# Side-chain replacements in a minibinder against a SUKH-4 immunity protein

The target was a SUKH-4 immunity protein from Deinococcus.

Target sequence: MNVCQRLIRSEWGQALCSYEPASLTPWPLGSDNLVFLTDLGLPPHATDGGNLVIHFHAVEAFHFMRVNDIQGICIGETDVGVAILVDAHTGHVWAGDATGCTFMNASLKALLCCMVMYHHEFIACPLNAEDEGESDDDDLPGTPATRARADQLRARLNAIDPLALDASTQGADVSMWAYVVEEVEYGVI

Starting binder sequence: PTLEEVKAEIEGFSAEQAQQKLKELYYERADAYGEFFEVLARIEAPGFTGETPEDIADLARLKELRKELRLLHKKMYEADKQYQRVMAQ

Predicted structure:
Amino acid sequence: MNVCQRLIRSEWGQALCSYEPASLTPWPLGSDNLVFLTDLGLPPHATDGGNLVIHFHAVEAFHFMRVNDIQGICIGETDVGVAILVDAHTGHVWAGDATGCTFMNASLKALLCCMVMYHHEFIACPLNAEDEGESDDDDLPGTPATRARADQLRARLNAIDPLALDASTQGADVSMWAYVVEEVEYGVI
Amino acid sequence: PTLEEVKAEIEGFSAEQAQQKLKELYYERADAYGEFFEVLARIEAPGFTGETPEDIADLARLKELRKELRLLHKKMYEADKQYQRVMAQ
């Protein structure tokens, strides 16, 4: 396994709070998520470097929430109140609000792994700490350099979660990670 | 404001202040993204030549919005770092 487990433990190790298996019994989260929640757990606060900040609930605050066709279990929220939902039928993770829902990842482990990878490999790298390496005359809608970075991100996401960039199987137009890849390609991030 | 000015502003924020700043930046980003994709759609439409005054203005506006979005993301990163730092105390 366990590149994903190592990344998650490296990032949040001491902050990961595992869940008691008995407390999870009422929640149809899927076997992969149940194993992950009991063996590793969730940090109370997770970030991908500022674009996505999730506040995960204690189990006492879990609740059912339907958004569009997703019968979900809300297990957390973003800073702007977007719900983090586990689809009760698939175990897939969605972001949901009053306007609809966006596919995120096939599992909670995949979500956290992608967030850690994105944070450290694309956001926190030394080049992103400075503006001086970019050209104002870059071609639109992107440059060969930003397209190469987008291809690198796409490859990393596919290696972690083959579903991260394939929202069509979930009935969605575009996944969250597909939007992030597009932002990297256009050089806006 | 420059990134360094934003860093200085955020440095003393409480967790609540940093979180409020992140919320404000998310809404600013939403507005800038809306315009970015509207301009991009015009640039990618049939009939765009890059030669008319209107096309040249759209290219210039897209570059401006790219810079604005990059700065917004850097501000969000700094606000998130401050939030995480305070919460780790």

All structures and changes in binding were predicted by computer, and none was measured in the laboratory.

## K67R and K74L

In helix 3 of the binder, Lys67 had no stable partner, while Lys74 formed a salt bridge with target Asp131. Relative to the starting design, K67R with K74L gave a much poorer predicted binder and was not kept. The variant could not be placed reliably on the target. Losing the salt bridge may have contributed, but the replacements were not tested separately.

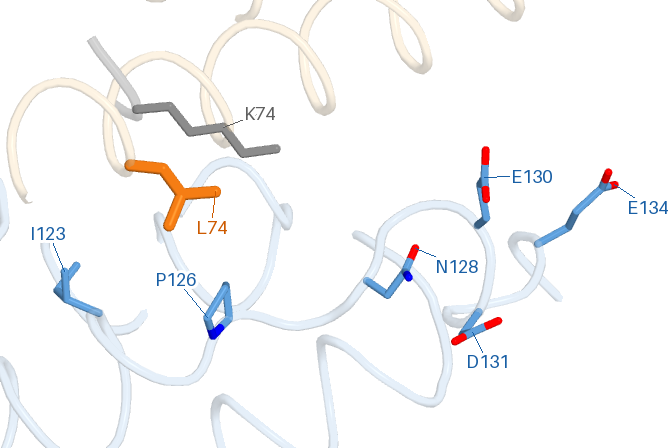
K74L near target Glu130, Asp131 and Glu134, with the old side chain in gray, the new one in orange and target residues in blue. These views use one predicted model apiece and draw its polar contacts as dashes; the discussion ignores those that don't recur across predictions.

## Y83T

Binder Tyr83, late in helix 3, lay against target His45 and His55 and hydrogen-bonded to the former. The predicted binding outlook for Y83T was positive, and this variant became the working design. Thr83 made no lasting contact, but binder Leu22 now met target Gly50, and binder Leu62 and Arg66 reached target Pro141. The benefit may therefore have come from a shift in how the binder sat.

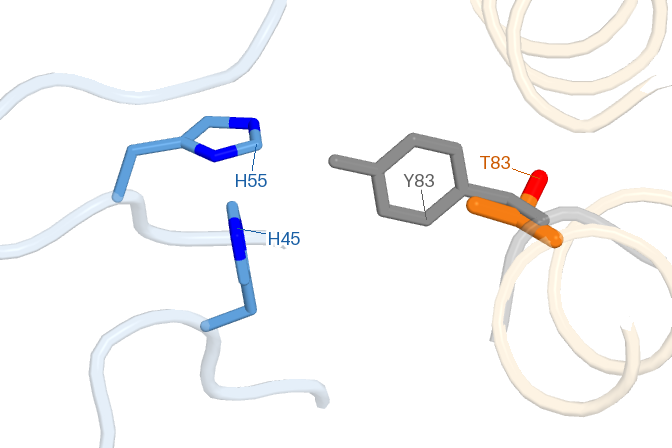
Y83T beside target His45 and His55.

## H73Y and Y77N

In helix 3, binder His73 touched target Ile189 and hydrogen-bonded to the Val188 backbone, while binder Tyr77 covered target Gly49, Ile123 and Ala124. Together, H73Y and Y77N were predicted to hinder binding and were dropped. Tyr73 lay against target Gly50, Asn51, Ile123 and Ile189 and hydrogen-bonded to Tyr118, while Asn77 bonded to target Asn51. These additions possibly failed to offset the loss of the ring at position 77.

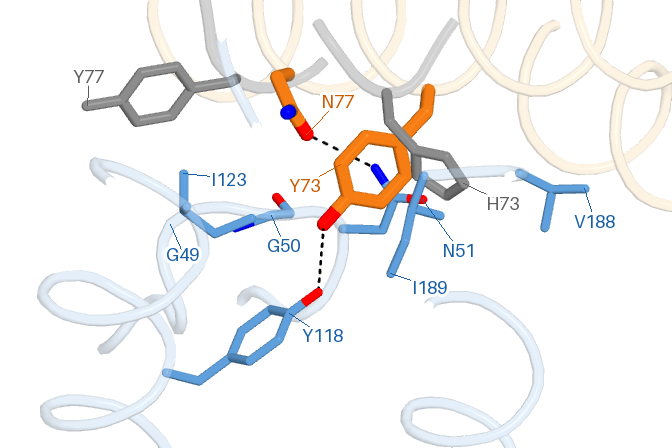
H73Y and Y77N among target Gly49, Gly50, Asn51, Tyr118, Ile123 and Ile189.

## Y27I and Y77E

Binder Tyr27, in helix 2, rested on target Val80, and binder Tyr77 on the target patch around Gly49 and Ile123. Y27I with Y77E made a poorer predicted binder than the working design, which was retained. Ile27 had no regular partner, Glu77 only grazed the patch, and binder Asp80 lost its hold on target Thr47. Again a smaller polar residue seemed a poor substitute for Tyr77 on this largely nonpolar surface, though neither variant isolated that change.

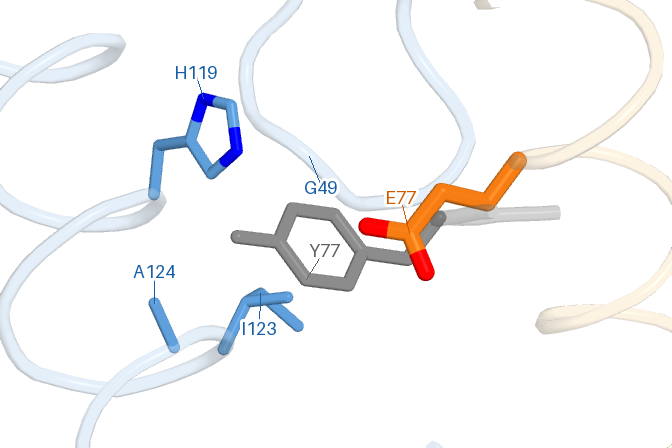
Y77E near target Gly49, His119, Ile123 and Ala124.

## Q19K and L22W

Early in helix 2, binder Gln19 brushed target His55, and binder Leu22 touched target Gly50. The computed outlook for Q19K with L22W was strongly positive, and both joined Y83T in the working design. Lys19 settled against target His55, and Trp22 spread across target Asn51, Val53 and Asp79. Binder Arg29 also gained a salt bridge to target Glu183 and a hydrogen bond to the Val188 backbone. The broad indole plausibly covered more surface than leucine, and lysine may have suited the acidic surroundings, but their shares were not separated.

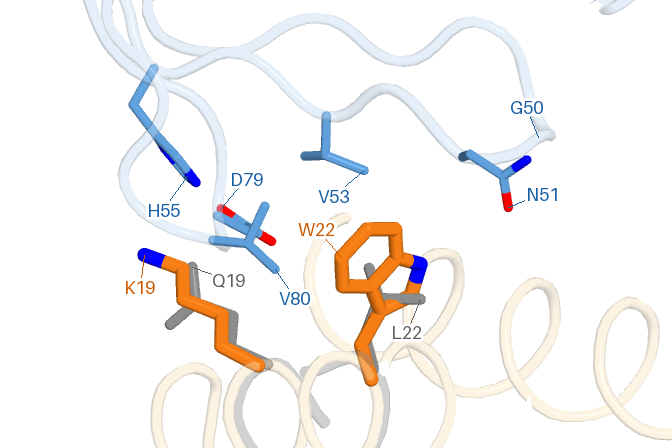
L22W and Q19K beside target Asn51, Val53, His55 and Asp79.

## W22Y and H73Y

Binder Trp22 spanned target Asn51, Val53 and Asp79. Binder His73 now touched target Gly50, Ile123 and Ile189 and hydrogen-bonded to the Gly49 backbone. W22Y with H73Y was predicted to be roughly binding-neutral, so the working design stood. Tyr22 still reached target Val53 and Asp79 and bonded to the Gly50 backbone, while Tyr73 kept the histidine's partners and added a bond to the target Asn51 backbone. Both sites apparently tolerated another aromatic ring, although opposing effects could have cancelled.

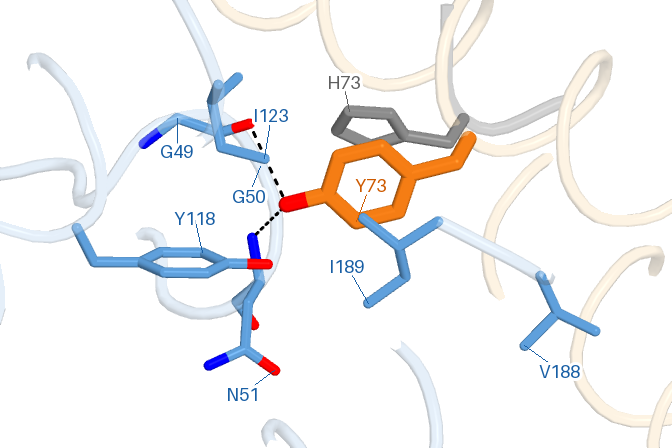
H73Y among target Gly49, Gly50, Asn51, Ile123 and Ile189.

## R66W and R70Y

Binder Arg66 and Arg70, a turn apart in helix 3, lay against target Gly187 and Val188, with Arg70 hydrogen-bonding to the backbone there. R66W with R70Y yielded a much poorer predicted binder and was set aside. Trp66 met target Pro141 and Val188 and bonded to the Tyr186 backbone, but Tyr70 only skimmed the surface. Flexible, positive arginines probably suited the exposed carbonyls at the target's C-terminus better than rigid rings did.

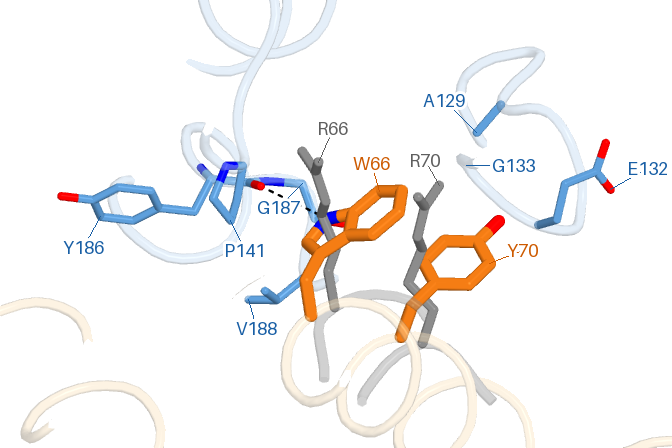
R66W and R70Y near target Pro141, Tyr186, Gly187 and Val188.

## H73S

Binder His73 bridged the target's Gly49–Gly50 loop, Ile123 and Ile189. The predicted outlook for H73S was about neutral, and histidine was retained. Ser73 touched only target Ile189, suggesting that the ring's other contacts added little net benefit.

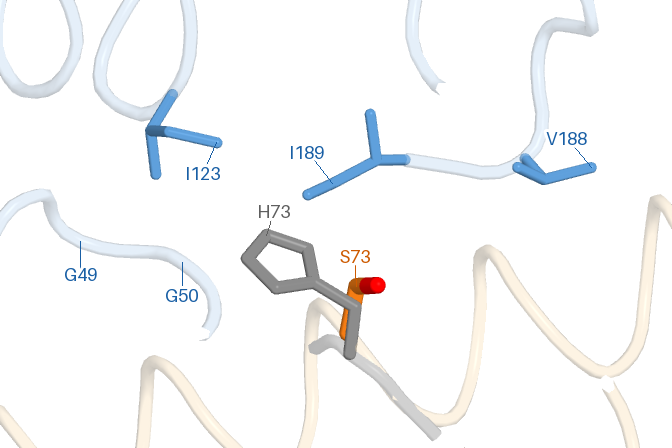
H73S near target Gly49, Gly50, Ile123 and Ile189.

## M76S

Binder Met76, in helix 3, made only glancing contact with target Gly50 and Asn51. M76S hindered modelled binding and was not adopted. Ser76 had no consistent partner, and binder Arg29 lost its bonds to target Glu183 and Val188. Methionine's nonpolar bulk may have supported neighboring interface residues.

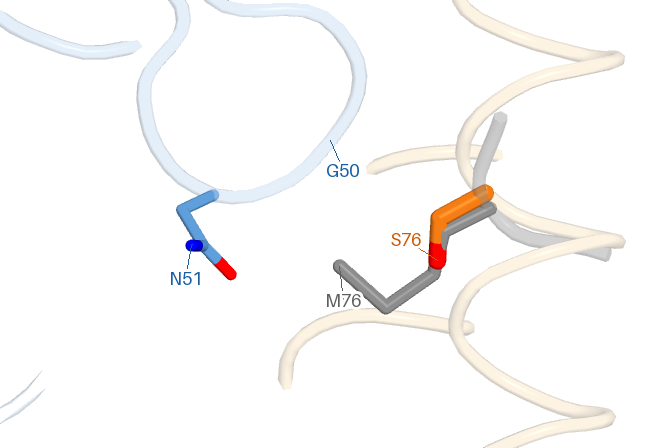
M76S beside target Gly50 and Asn51.

## K67S

In the working design, Lys67 of helix 3 formed a salt bridge with target Asp136. K67S made a poorer predicted binder, so lysine stayed. Ser67 held no contact with the target, presumably lacking both the reach and the charge to engage this acidic loop.

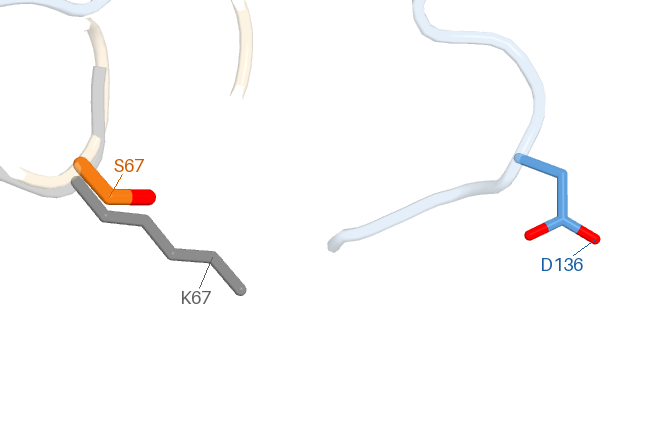
K67S opposite target Asp136.

## F36R and L40K

In helix 2, binder Phe36 lay against target Tyr186 and Val188, and binder Leu40 against target Pro141 and Tyr186. The computed outlook for F36R with L40K was negative, and neither was kept. Arg36 formed a salt bridge with target Glu183, but binder Arg29 lost its own, and Lys40 scarcely reached target Tyr186. The variant seemed to surrender hydrophobic packing merely to exchange one ion pair for another.

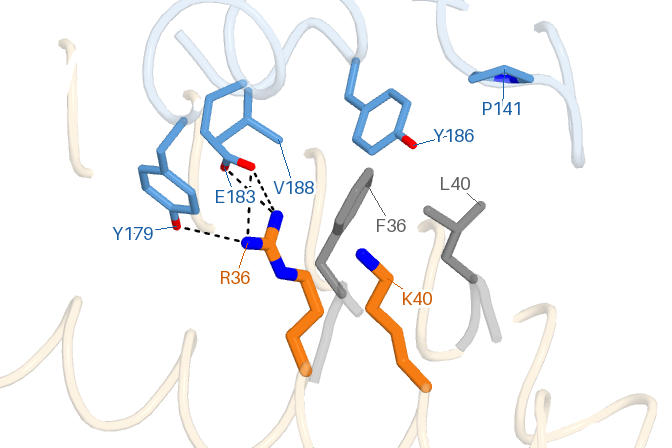
F36R and L40K near target Pro141, Glu183, Tyr186 and Val188.

## D80N

Binder Asp80, in helix 3, touched and hydrogen-bonded to target Thr47. D80N was essentially binding-neutral in the prediction and was not carried forward. Asn80 preserved these interactions, suggesting that they called for a polar group but not a negative charge.

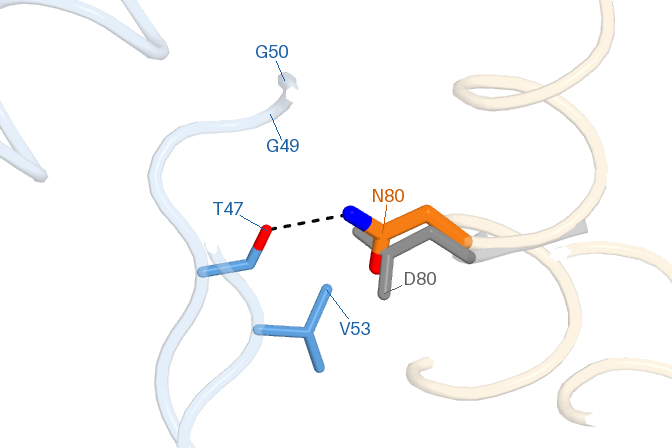
D80N beside target Thr47, Gly49, Gly50 and Val53.

## L59D

Binder Leu59, early in helix 3, lightly touched target Leu140. L59D produced a far poorer predicted binder than the working design and was discarded. Asp59 found no stable partner, and the binder's distant Trp22 and Arg29 lost contacts. A carboxylate may have been unfavorable near both target Leu140 and the run of aspartates preceding it.

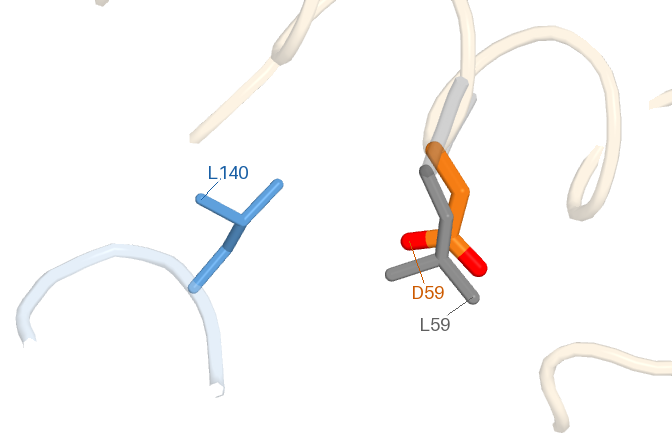
L59D near target Leu140.

## E9L and Q84L

Binder Glu9, in helix 1, had no persistent target contact, whereas binder Gln84, in helix 3, leaned on target His45. The predicted outlook for E9L with Q84L was strongly negative, leaving the working design unchanged. Leu9 remained unengaged and Leu84 still touched target His45. Binder Trp22 and Arg29 again lost contacts, but the local interactions did not explain the decline.

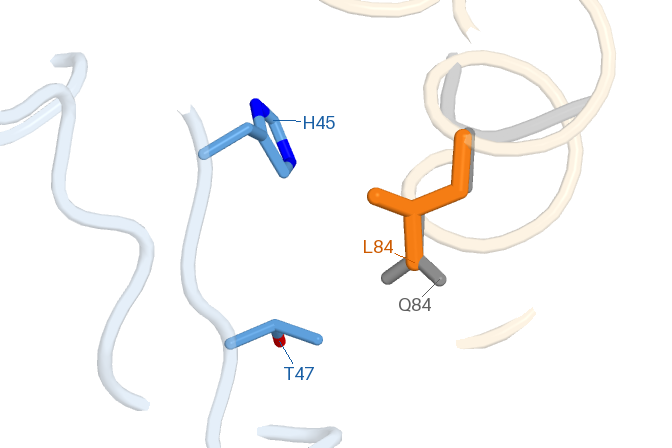
Q84L beside target His45 and Thr47.

## G34A

Binder Gly34 sat in helix 2 without a regular target partner. G34A was predicted to hinder binding severely, and glycine was retained. Ala34 likewise had no partner. Binder Tyr33 gained a hydrogen bond to target Glu183, while binder Arg29 lost its bond to target Val188. These small changes did not account for so large an effect.

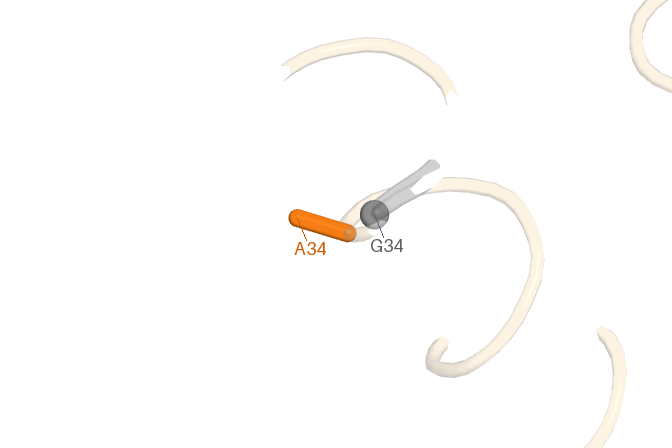
G34A, with no target residue near enough to be drawn.

## K63M

Binder Lys63, in helix 3, formed a salt bridge with target Asp138. K63M gave a much poorer predicted binder and was not kept. Met63 still lay against that aspartate, while binder Trp22 and Arg29 lost contacts. Because methionine approximates lysine's shape, the missing positive charge beside the acidic loop was the likely cause.

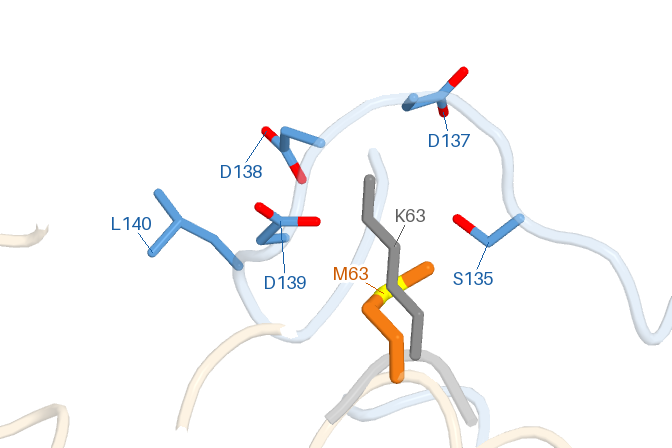
K63M beside target Asp137, Asp138, Asp139 and Leu140.

## F37L and T83Y

Binder Phe37, in helix 2, contacted target Glu182 and Tyr186, while binder Thr83 had no lasting partner. The computed outlook for F37L with T83Y was positive, and both entered the working design. Leu37 kept contact with target Tyr186, and the restored Tyr83 again met target His45 and His55. Binder Tyr33 gained a hydrogen bond to target Glu182 and contact with Tyr186, and binder Lys19 reached target Asp79. The smaller leucine may have made room for Tyr33. Since removing Tyr83 had earlier been favorable, either its value depended on context or F37L outweighed its cost.

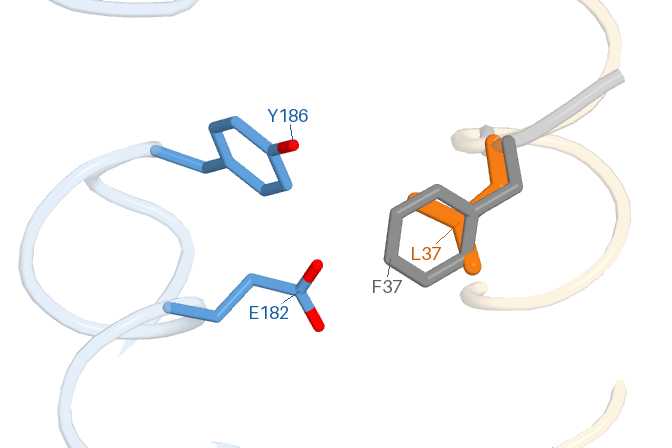
F37L beside target Glu182 and Tyr186.

## The design carrying Q19K, L22W and F37L

This last variant was the best overall and was predicted to bind far better than the starting design, with a confidently modelled interface. With position 83 back to tyrosine, its net replacements were Q19K, L22W and F37L.

Final binder sequence: PTLEEVKAEIEGFSAEQAKQKWKELYYERADAYGEFLEVLARIEAPGFTGETPEDIADLARLKELRKELRLLHKKMYEADKQYQRVMAQ

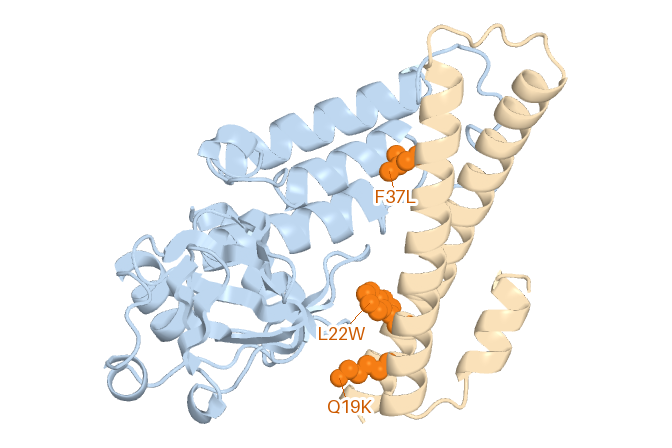
The whole final complex, with the target in pale blue, the binder in pale orange and side chains that differ from the start as orange spheres.

## What the predictions favored

Binder helices 2 and 3 carried the interface. On helix 2, the predictions favored a large aromatic at position 22 against target Val53 and Asp79, accompanied by Lys19. Around target Tyr186 they favored aromatic and aliphatic side chains, supplied by binder Tyr33, Phe36, Leu37 and Leu40. The bonds from binder Arg29 to target Glu183 and Val188 often vanished in poorer variants, but appeared in other poorer ones and so did not ensure a gain.

On helix 3, the predictions favored lysines at 63 and 67 near the target's acidic loop, arginines at 66 and 70 beside its C-terminus, and probably tyrosine at 77 against target Ile123. Position 73 tolerated serine, position 80 tolerated asparagine, and position 83 showed no consistent preference.

The changes to avoid, as modelled, were removing those positive charges, charging the hydrophobic pair at 36 and 40, placing aspartate at 59, and shortening Met76 to serine. G34A and the E9L and Q84L pair were also strongly disfavored without a clear cause. A binder residue with little direct target contact was thus not necessarily free to change.